# Side-chain replacements in a nanobody against a HicB family nuclease

The target is a putative RNase H-like HicB family nuclease from Acidobacteriaceae.

Target sequence: MTKTFLVVYAKVPGKNFAGQAPDVPGCVSAGDTLEEMRVMMREGLESHFQVMTEYGERLPEPATTSVDFKDDDFEDVEYFVVEHLQVEMPVQHHKGEAISA

Starting nanobody, numbered sequentially along the chain: QVQLVESGGGVVQTGDSLMLSCTVSGHSLSSYDSGWFRQTPRKQREFVAAITSDGSLMIYGNSVKGRFTVSRDNAKNMVYLRMNSLKPEDTAVYFCAVEDANPYVPVGEEEYEYWGQGTQVTVSS

A model of the two together, with the target as the first chain:
Amino acid sequence: MTKTFLVVYAKVPGKNFAGQAPDVPGCVSAGDTLEEMRVMMREGLESHFQVMTEYGERLPEPATTSVDFKDDDFEDVEYFVVEHLQVEMPVQHHKGEAISA
Amino acid sequence: QVQLVESGGGVVQTGDSLMLSCTVSGHSLSSYDSGWFRQTPRKQREFVAAITSDGSLMIYGNSVKGRFTVSRDNAKNMVYLRMNSLKPEDTAVYFCAVEDANPYVPVGEEEYEYWGQGTQVTVSS
Repeated sequence: MTKTFLVVYAKVPGKNFAGQAPDVPGCVSAGDTLEEMRVMMREGLESHFQVMTEYGERLPEPATTSVDFKDDDFEDVEYFVVEHLQVEMPVQHHKGEAISA
Repeated sequence: QVQLVESGGGVVQTGDSLMLSCTVSGHSLSSYDSGWFRQTPRKQREFVAAITSDGSLMIYGNSVKGRFTVSRDNAKNMVYLRMNSLKPEDTAVYFCAVEDANPYVPVGEEEYEYWGQGTQVTVSS
């Protein structure tokens, strides 16, 4: 099952891309090219959600549909790339199962 | 021959909104990444916004973030730039441009092969 999250990739002068998703605080990724940034962001989100599930945390829901730059700390950015990224969500974890990975 | 014609420019006041259109003819827009650039008499062309051929990515320059929205309608061969919260600093000639779709982020003016003649936007204080 997939959900679509809005992601923002900021290009900082002299550096690569820095990626984040407004609805998933604390999940950040970096990439050298746009293609790498997309891969790293998807894998970062999927890994982040897997860890959240393993620790019994509620998964965030996509709610942001447009970027609110007023709340973001995007100083010294050359440009921003905005996309809606499909992410594979963890499948359910049954209560009372003996072992988690 | 690919030809681009911008429309929708004009004189508006600070805080107004305006929508620019770019009509592409001579080839299907679906093959191209599309971009908007702007120029004042004393400065080089500045990147404003771009959108990839399938519309999957939108790119915005720092000076227009949160105020401008780029979009496209491949069926109509049209590219749009919605400009909100206009400031006197946005006064410029706005150009539409296209280039064969490629994996690079299309922010450099030298990457674009076909250009329109531009449309003037003037924002009064």

Every structure and binding outcome described here is computed rather than measured.

## Step 1: Y104E

The predicted effect of Y104E on binding is favorable. In the binder's CDR3 loop, Y104 has no stable contact with the target, whereas E104 rests against target L34. That leucine lies at the start of a helix, where exposed backbone NH groups may suit a carboxylate better than an aromatic ring. This variant becomes the parent sequence, the best design so far and the basis for further replacements.

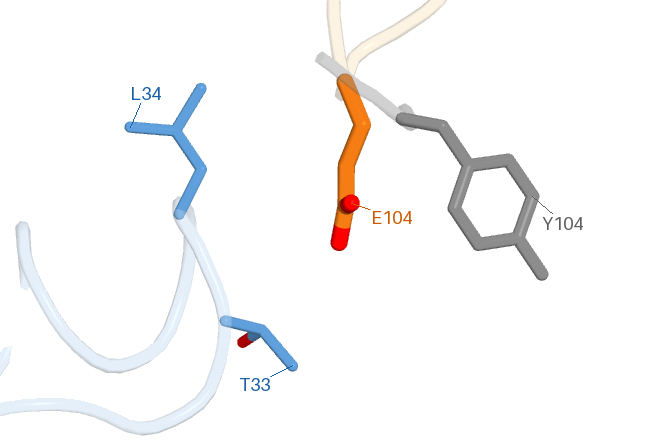
Y104E is shown with the old side chain in gray, the new one in orange, and target T33 and L34 in blue. Throughout, dashed lines are the polar contacts of just the one model drawn; the text counts only contacts that most of the models share.

## Step 2: L57Y + V107M

Following L57Y + V107M, predicted binding is greatly reduced. In the parent sequence, L57 of CDR2 lies against target L34, V81 and E83, while V107 of CDR3 meets target Y79. The variant cannot be placed reliably on the target. Both new side chains are larger, so crowding is plausible, but neither can be singled out. The pair is discarded.

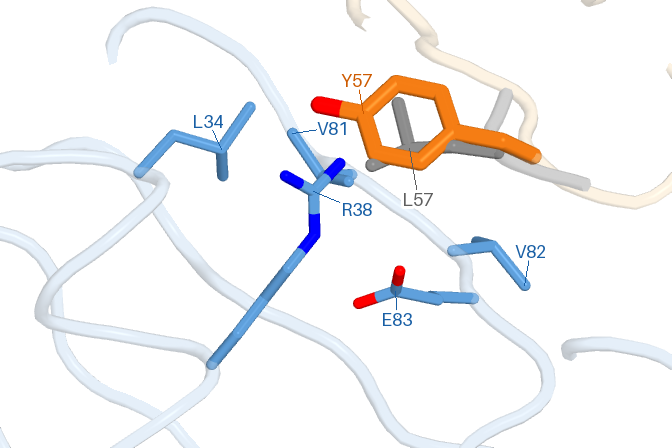
L57Y is shown with target L34, R38, V81, V82 and E83.

## Step 3: S56R + I59F

Once S56R + I59F is made, the modelled interaction is weakened. In CDR2, S56 originally grazes target V82, E83 and H84, and I59 sits on target Y79 and V81. The binder now shifts: R56 pairs with the backbone of target A30, forms a salt bridge with D32 and touches M40, while F59 meets target C27, G44 and H48.

Binder L57 also leaves target L34, and binder N62 loses its hydrogen bond to target V77. The new contacts apparently fail to repay the loss of the old arrangement, and the parent sequence stands.

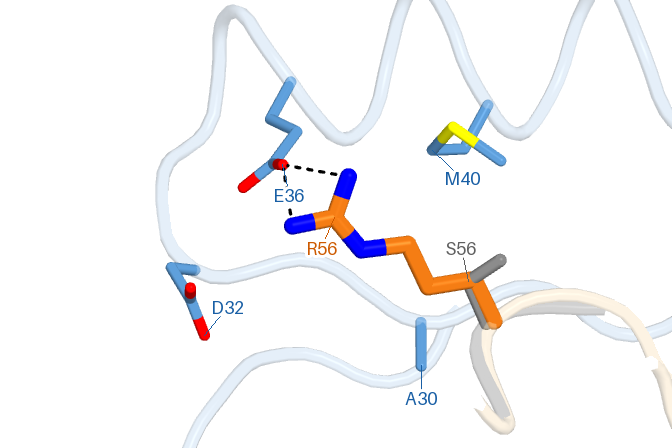
S56R is shown with target A30, D32, E36 and M40, with the old binder superimposed on the new pose.

## Step 4: N102T

N102T has essentially no predicted effect on binding. Neither asparagine nor threonine at this CDR3 position keeps in contact with the target, which probably explains why exchanging these small polar residues matters so little. N102 is retained.

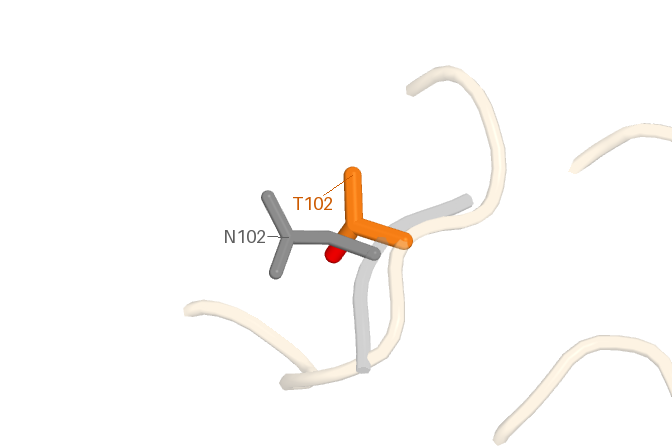
N102T is shown with no target residue near enough to draw.

## Step 5: S56R + V107K

Following S56R + V107K, computed binding falls sharply. No dependable bound arrangement emerges, so the new contacts are unknown. The parent's S56 only brushes the target, but its V107 lies against target Y79. Putting a charged lysine at that nonpolar contact may be costly, although the arginine could also be responsible. Neither is kept.

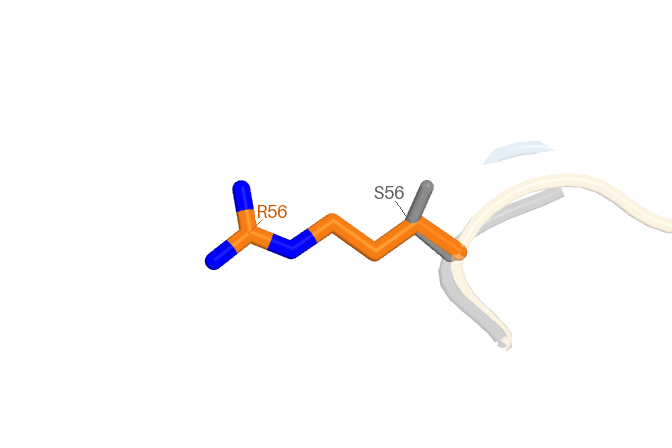
S56R is shown with the variant superimposed on the earlier pose and no target residue near enough to draw.

## Step 6: S34A + S56N

Once S34A + S56N is made, the predicted interaction is strengthened. Binder position 34, in CDR1, has no lasting target contact before or after. At position 56, a glancing approach becomes a backbone-to-backbone hydrogen bond with target H84. Asparagine readily adopts turn conformations and may help the main chain line up with the target strand, though a contribution from A34 cannot be excluded. Both replacements join E104 in the parent sequence.

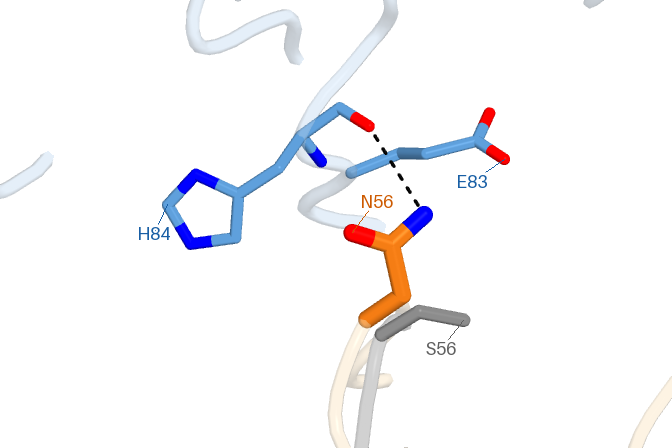
S56N is shown with target E83 and H84.

## Step 7: N56R + E104Y

The computed effect of N56R + E104Y on binding is strongly unfavorable. R56 loses the backbone bond to target H84 and merely skims the strand. In the current parent, E104 both touches target L34 and hydrogen-bonds to the backbone of target E35, and Y104 does neither. Losses at both sites probably contribute, and the pair is rejected.

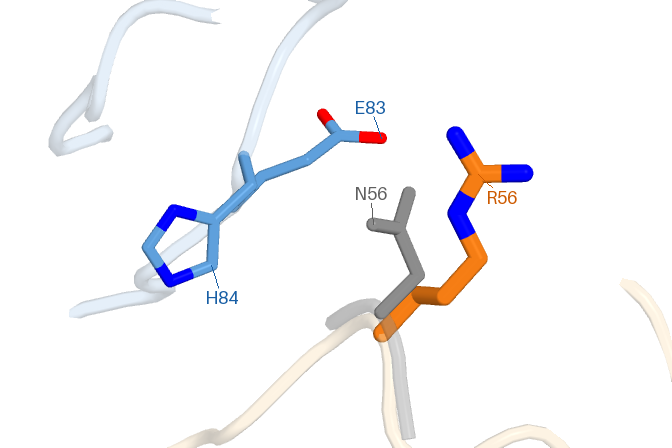
N56R is shown with target E83 and H84.

## Step 8: I59G + E104Y

Following I59G + E104Y, binding is predicted to be much reduced, and the binder's placement becomes uncertain. Glycine removes the side chain that covers target Y79 and V81 and makes the backbone more flexible. Tyrosine removes the carboxylate beside the target helix. Either could destabilize the complex, and the parent sequence is unchanged.

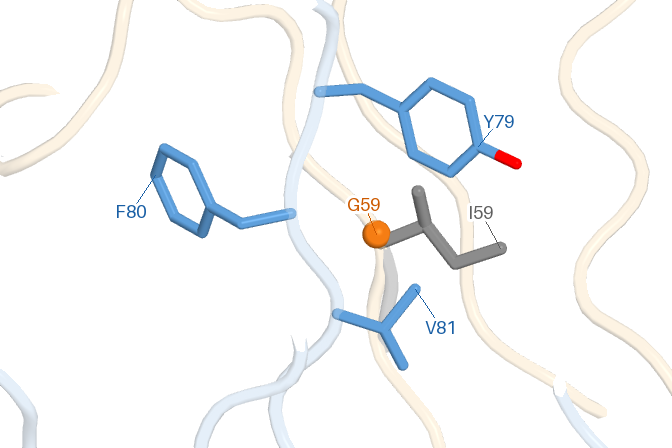
I59G is shown with target Y79, F80 and V81.

## Step 9: N56D

Once N56D is made, the modelled interaction is undermined. Aspartate has nearly the shape of asparagine, yet it loses the backbone bond to target H84 and keeps only marginal contact with V82, E83 and H84. Repulsion from target E83 is a reasonable explanation. N56 stays.

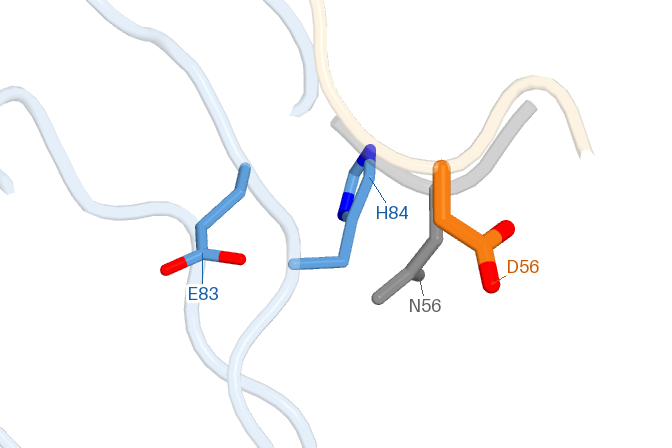
N56D is shown with target E83 and H84.

## Step 10: L57F

The predicted effect of L57F on binding is roughly neutral. Phenylalanine keeps leucine's contacts with target L34, V81 and E83 and also reaches R38, while binder V105 settles against target L34 and Y79. However, the backbone bond between binder N56 and target H84 disappears. The gains and the loss may cancel, and L57 remains.

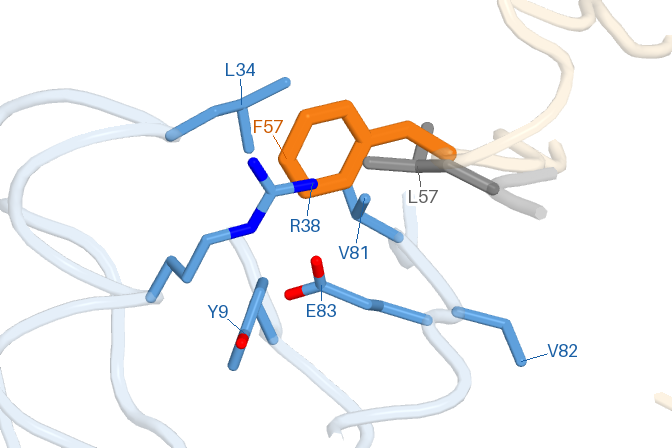
L57F is shown with target Y9, L34, R38, V81, V82 and E83.

## Step 11: I59L

Following I59L, predicted binding is greatly reduced. Leucine still meets target Y79 and V81, but binder N56 loses its backbone bond to target H84. That loss alone hardly explains the drop, since L57F tolerates it. Isoleucine branches at the β-carbon and favors an extended backbone, so its exact shape may matter for pairing with the target strand. I59 is retained.

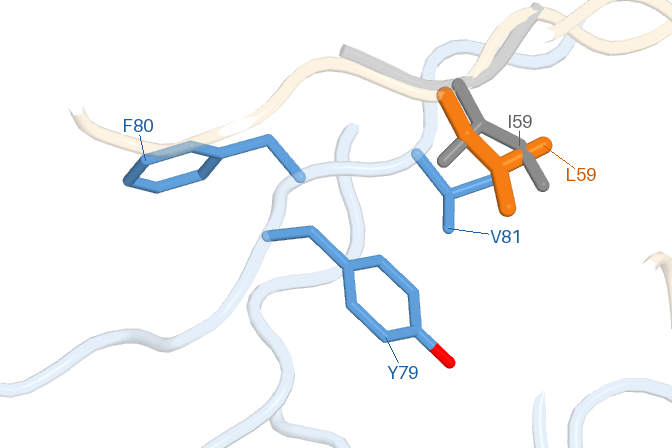
I59L is shown with target Y79, F80 and V81.

## Step 12: L57M + E104Y

Once L57M + E104Y is made, the computed interaction is weakened. M57 preserves the contacts with target L34, V81 and E83. Y104 leans on target E35, but gives up glutamate's hydrogen bond to that residue's backbone and its contact with target L34. This agrees with step 1, although methionine's share is not isolated. Neither replacement is adopted.

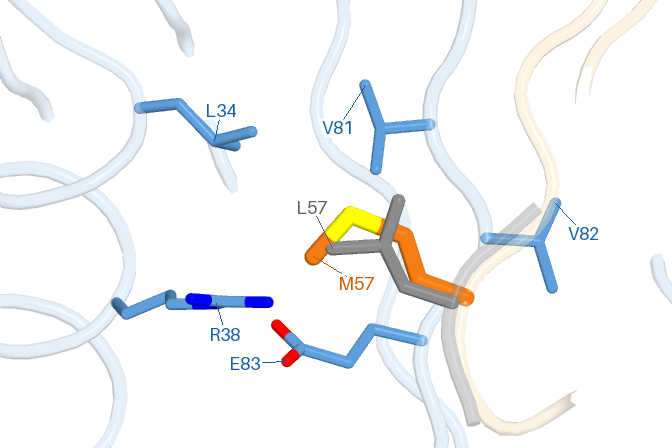
L57M is shown with target L34, R38, V81, V82 and E83.

## Step 13: I59M + E104R

I59M + E104R has a strongly unfavorable effect on predicted binding. M59 touches target V81 but no longer Y79, and R104 makes no persistent contact, as might be expected of a positive charge near the start of a helix. A new contact between binder V105 and target L34 apparently cannot compensate. The pair is dropped.

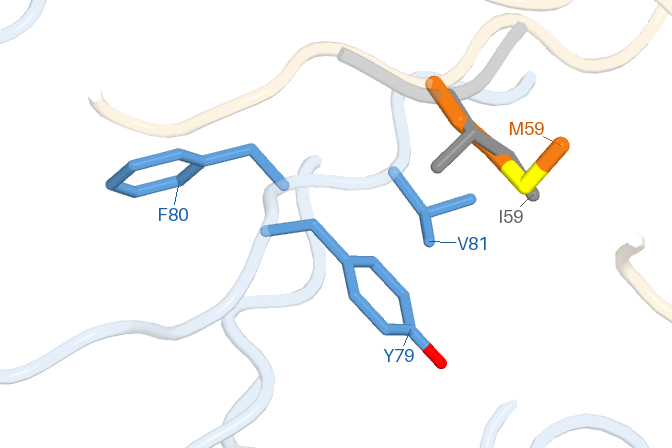
I59M is shown with target Y79, F80 and V81.

## Step 14: S31A + N56T + L57I

Following S31A + N56T + L57I, modelled binding is much poorer. Position 31 in CDR1 remains without a stable target contact, and T56 keeps the backbone bond to target H84. I57 retains target E83 and reaches R38, but leaves L34 and V81. Losing those nonpolar partners may matter, though the replacements cannot be judged separately. None is carried forward.

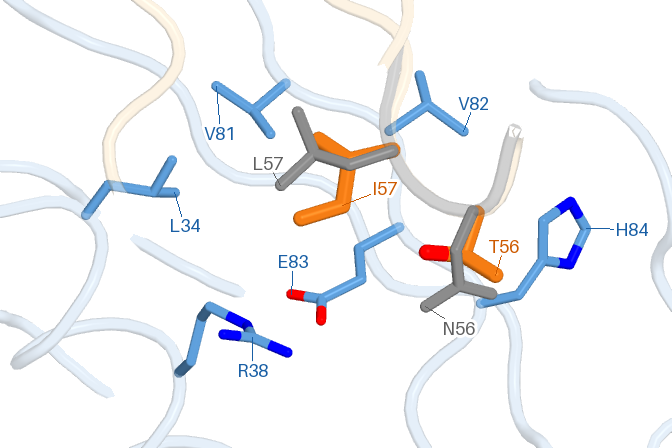
L57I and N56T are shown with target L34, R38, V81, V82, E83 and H84.

## Step 15: I59A

Once I59A is made, the predicted interaction is severely undermined. Where isoleucine spans target Y79 and V81, alanine only just reaches F80 and V81. A methyl group appears too small to cover this hydrophobic patch, and the parent sequence keeps I59.

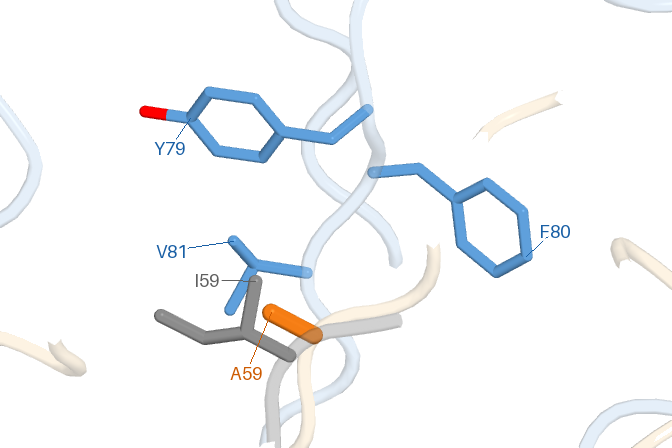
I59A is shown with target Y79, F80 and V81.

## Step 16: I59Q

The expected effect of I59Q on binding is strongly unfavorable. The variant has no well-defined position on the target, so its contacts cannot be read. Glutamine lacks isoleucine's β-branch and would bring a polar amide to target Y79 and V81, presumably a poor match in both shape and chemistry. It is rejected.

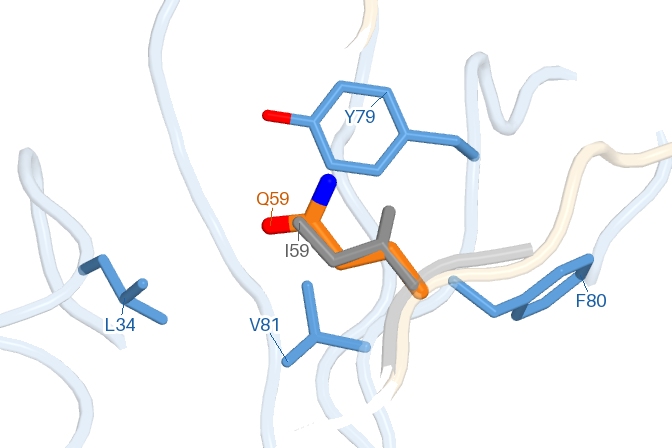
I59Q is shown with target L34, Y79, F80 and V81.

## Step 17: N56T + L57I + M58E

Following N56T + L57I + M58E, predicted binding is reduced. T56 holds the backbone bond to target H84, but I57 touches only target E83. In CDR2, E58 keeps methionine's backbone bond to target V82 while trading the packing against it for a hydrogen bond to H84. Binder E104 also gains contact with target T33. The lost nonpolar packing may outweigh these additions, and the parent sequence stands.

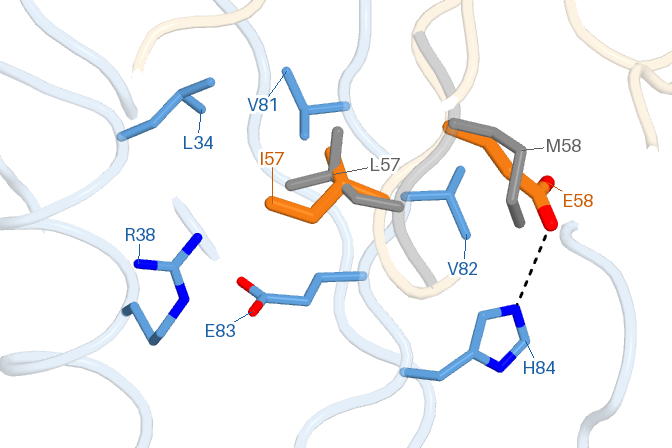
L57I and M58E are shown with target L34, R38, V81, V82, E83 and H84.

## Step 18: L57H

Once L57H is made, the computed interaction is weakened. Histidine keeps leucine's partners, reaches target R38, and hydrogen-bonds to both R38 and E83. Binder V105 also gains contact with target L34 and Y79. These contacts do not explain the decline; perhaps stripping water from the polar ring costs more than its bonds return. Histidine is not adopted.

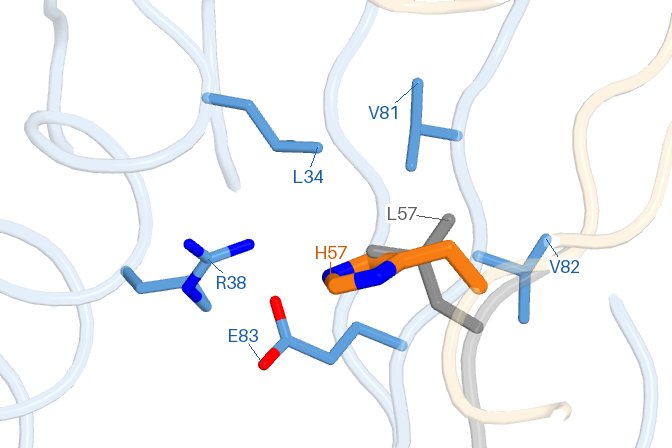
L57H is shown with target L34, R38, V81, V82 and E83.

## Step 19: Y32F + T52S + L57P

The predicted effect of Y32F + T52S + L57P on binding is favorable. Positions 32 in CDR1 and 52 in CDR2 have no sustained target contact in either form. P57 keeps target V81 and E83 but releases L34, and the backbone of binder P103 gains a hydrogen bond to target R38. Meanwhile, binder N56 loses its backbone-to-backbone bond with target H84, and binder M58 its packing against target V82.

Proline may stiffen CDR2 in a suitable shape, or F32 and S52 may adjust the loops indirectly. Their contributions are not separated, and all three are kept.

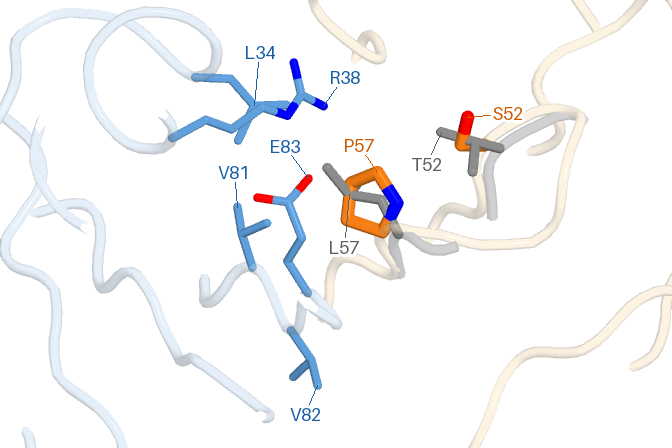
L57P and T52S are shown with target L34, R38, V81, V82 and E83.

## The resulting design

The best design overall carries Y32F + S34A + T52S + S56N + L57P + Y104E. It is predicted to bind far better than the starting nanobody, and its interface is modelled with confidence.

Final sequence: QVQLVESGGGVVQTGDSLMLSCTVSGHSLSSFDAGWFRQTPRKQREFVAAISSDGNPMIYGNSVKGRFTVSRDNAKNMVYLRMNSLKPEDTAVYFCAVEDANPEVPVGEEEYEYWGQGTQVTVSS

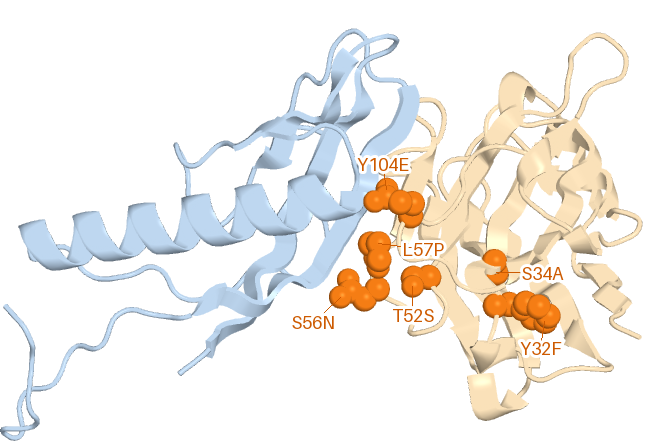
The whole final complex shows the target in pale blue, the binder in pale orange, and side chains that differ from the start as orange spheres.

## What this target wants from a binder

The predictions favor a binder that pairs its backbone with the target strand running from E78 to H84. Binder M58, Y60 and N62 bond in this way to target V82, F80 and E78, respectively. Around them, binder N62 also engages target V77, binder K65 lies against target F69 and F80, and binder V107 meets target Y79.

Position 59 appears especially demanding. The models favor isoleucine over target Y79 and V81, and every variant with a smaller, polar, aromatic or differently shaped aliphatic residue there fares worse. At binder position 104 they favor glutamate, which in the final design bonds to the backbone of target L34 and E35, despite the nearby negative charge of E35.

At binder position 56, the preferred designs carry neutral asparagine, which ends up against target H84, still hydrogen-bonded to its backbone. Position 57 appears to suit a nonpolar residue that reaches target V81: leucine, phenylalanine or, together with F32 and S52, proline.

The predictions argue against D56, H57 and Y104 in the binder and, from combined replacements only, against R56, I57, R104 and longer side chains at 107. They favor preserving the strand pairing and its close hydrophobic fit over simply adding contacts.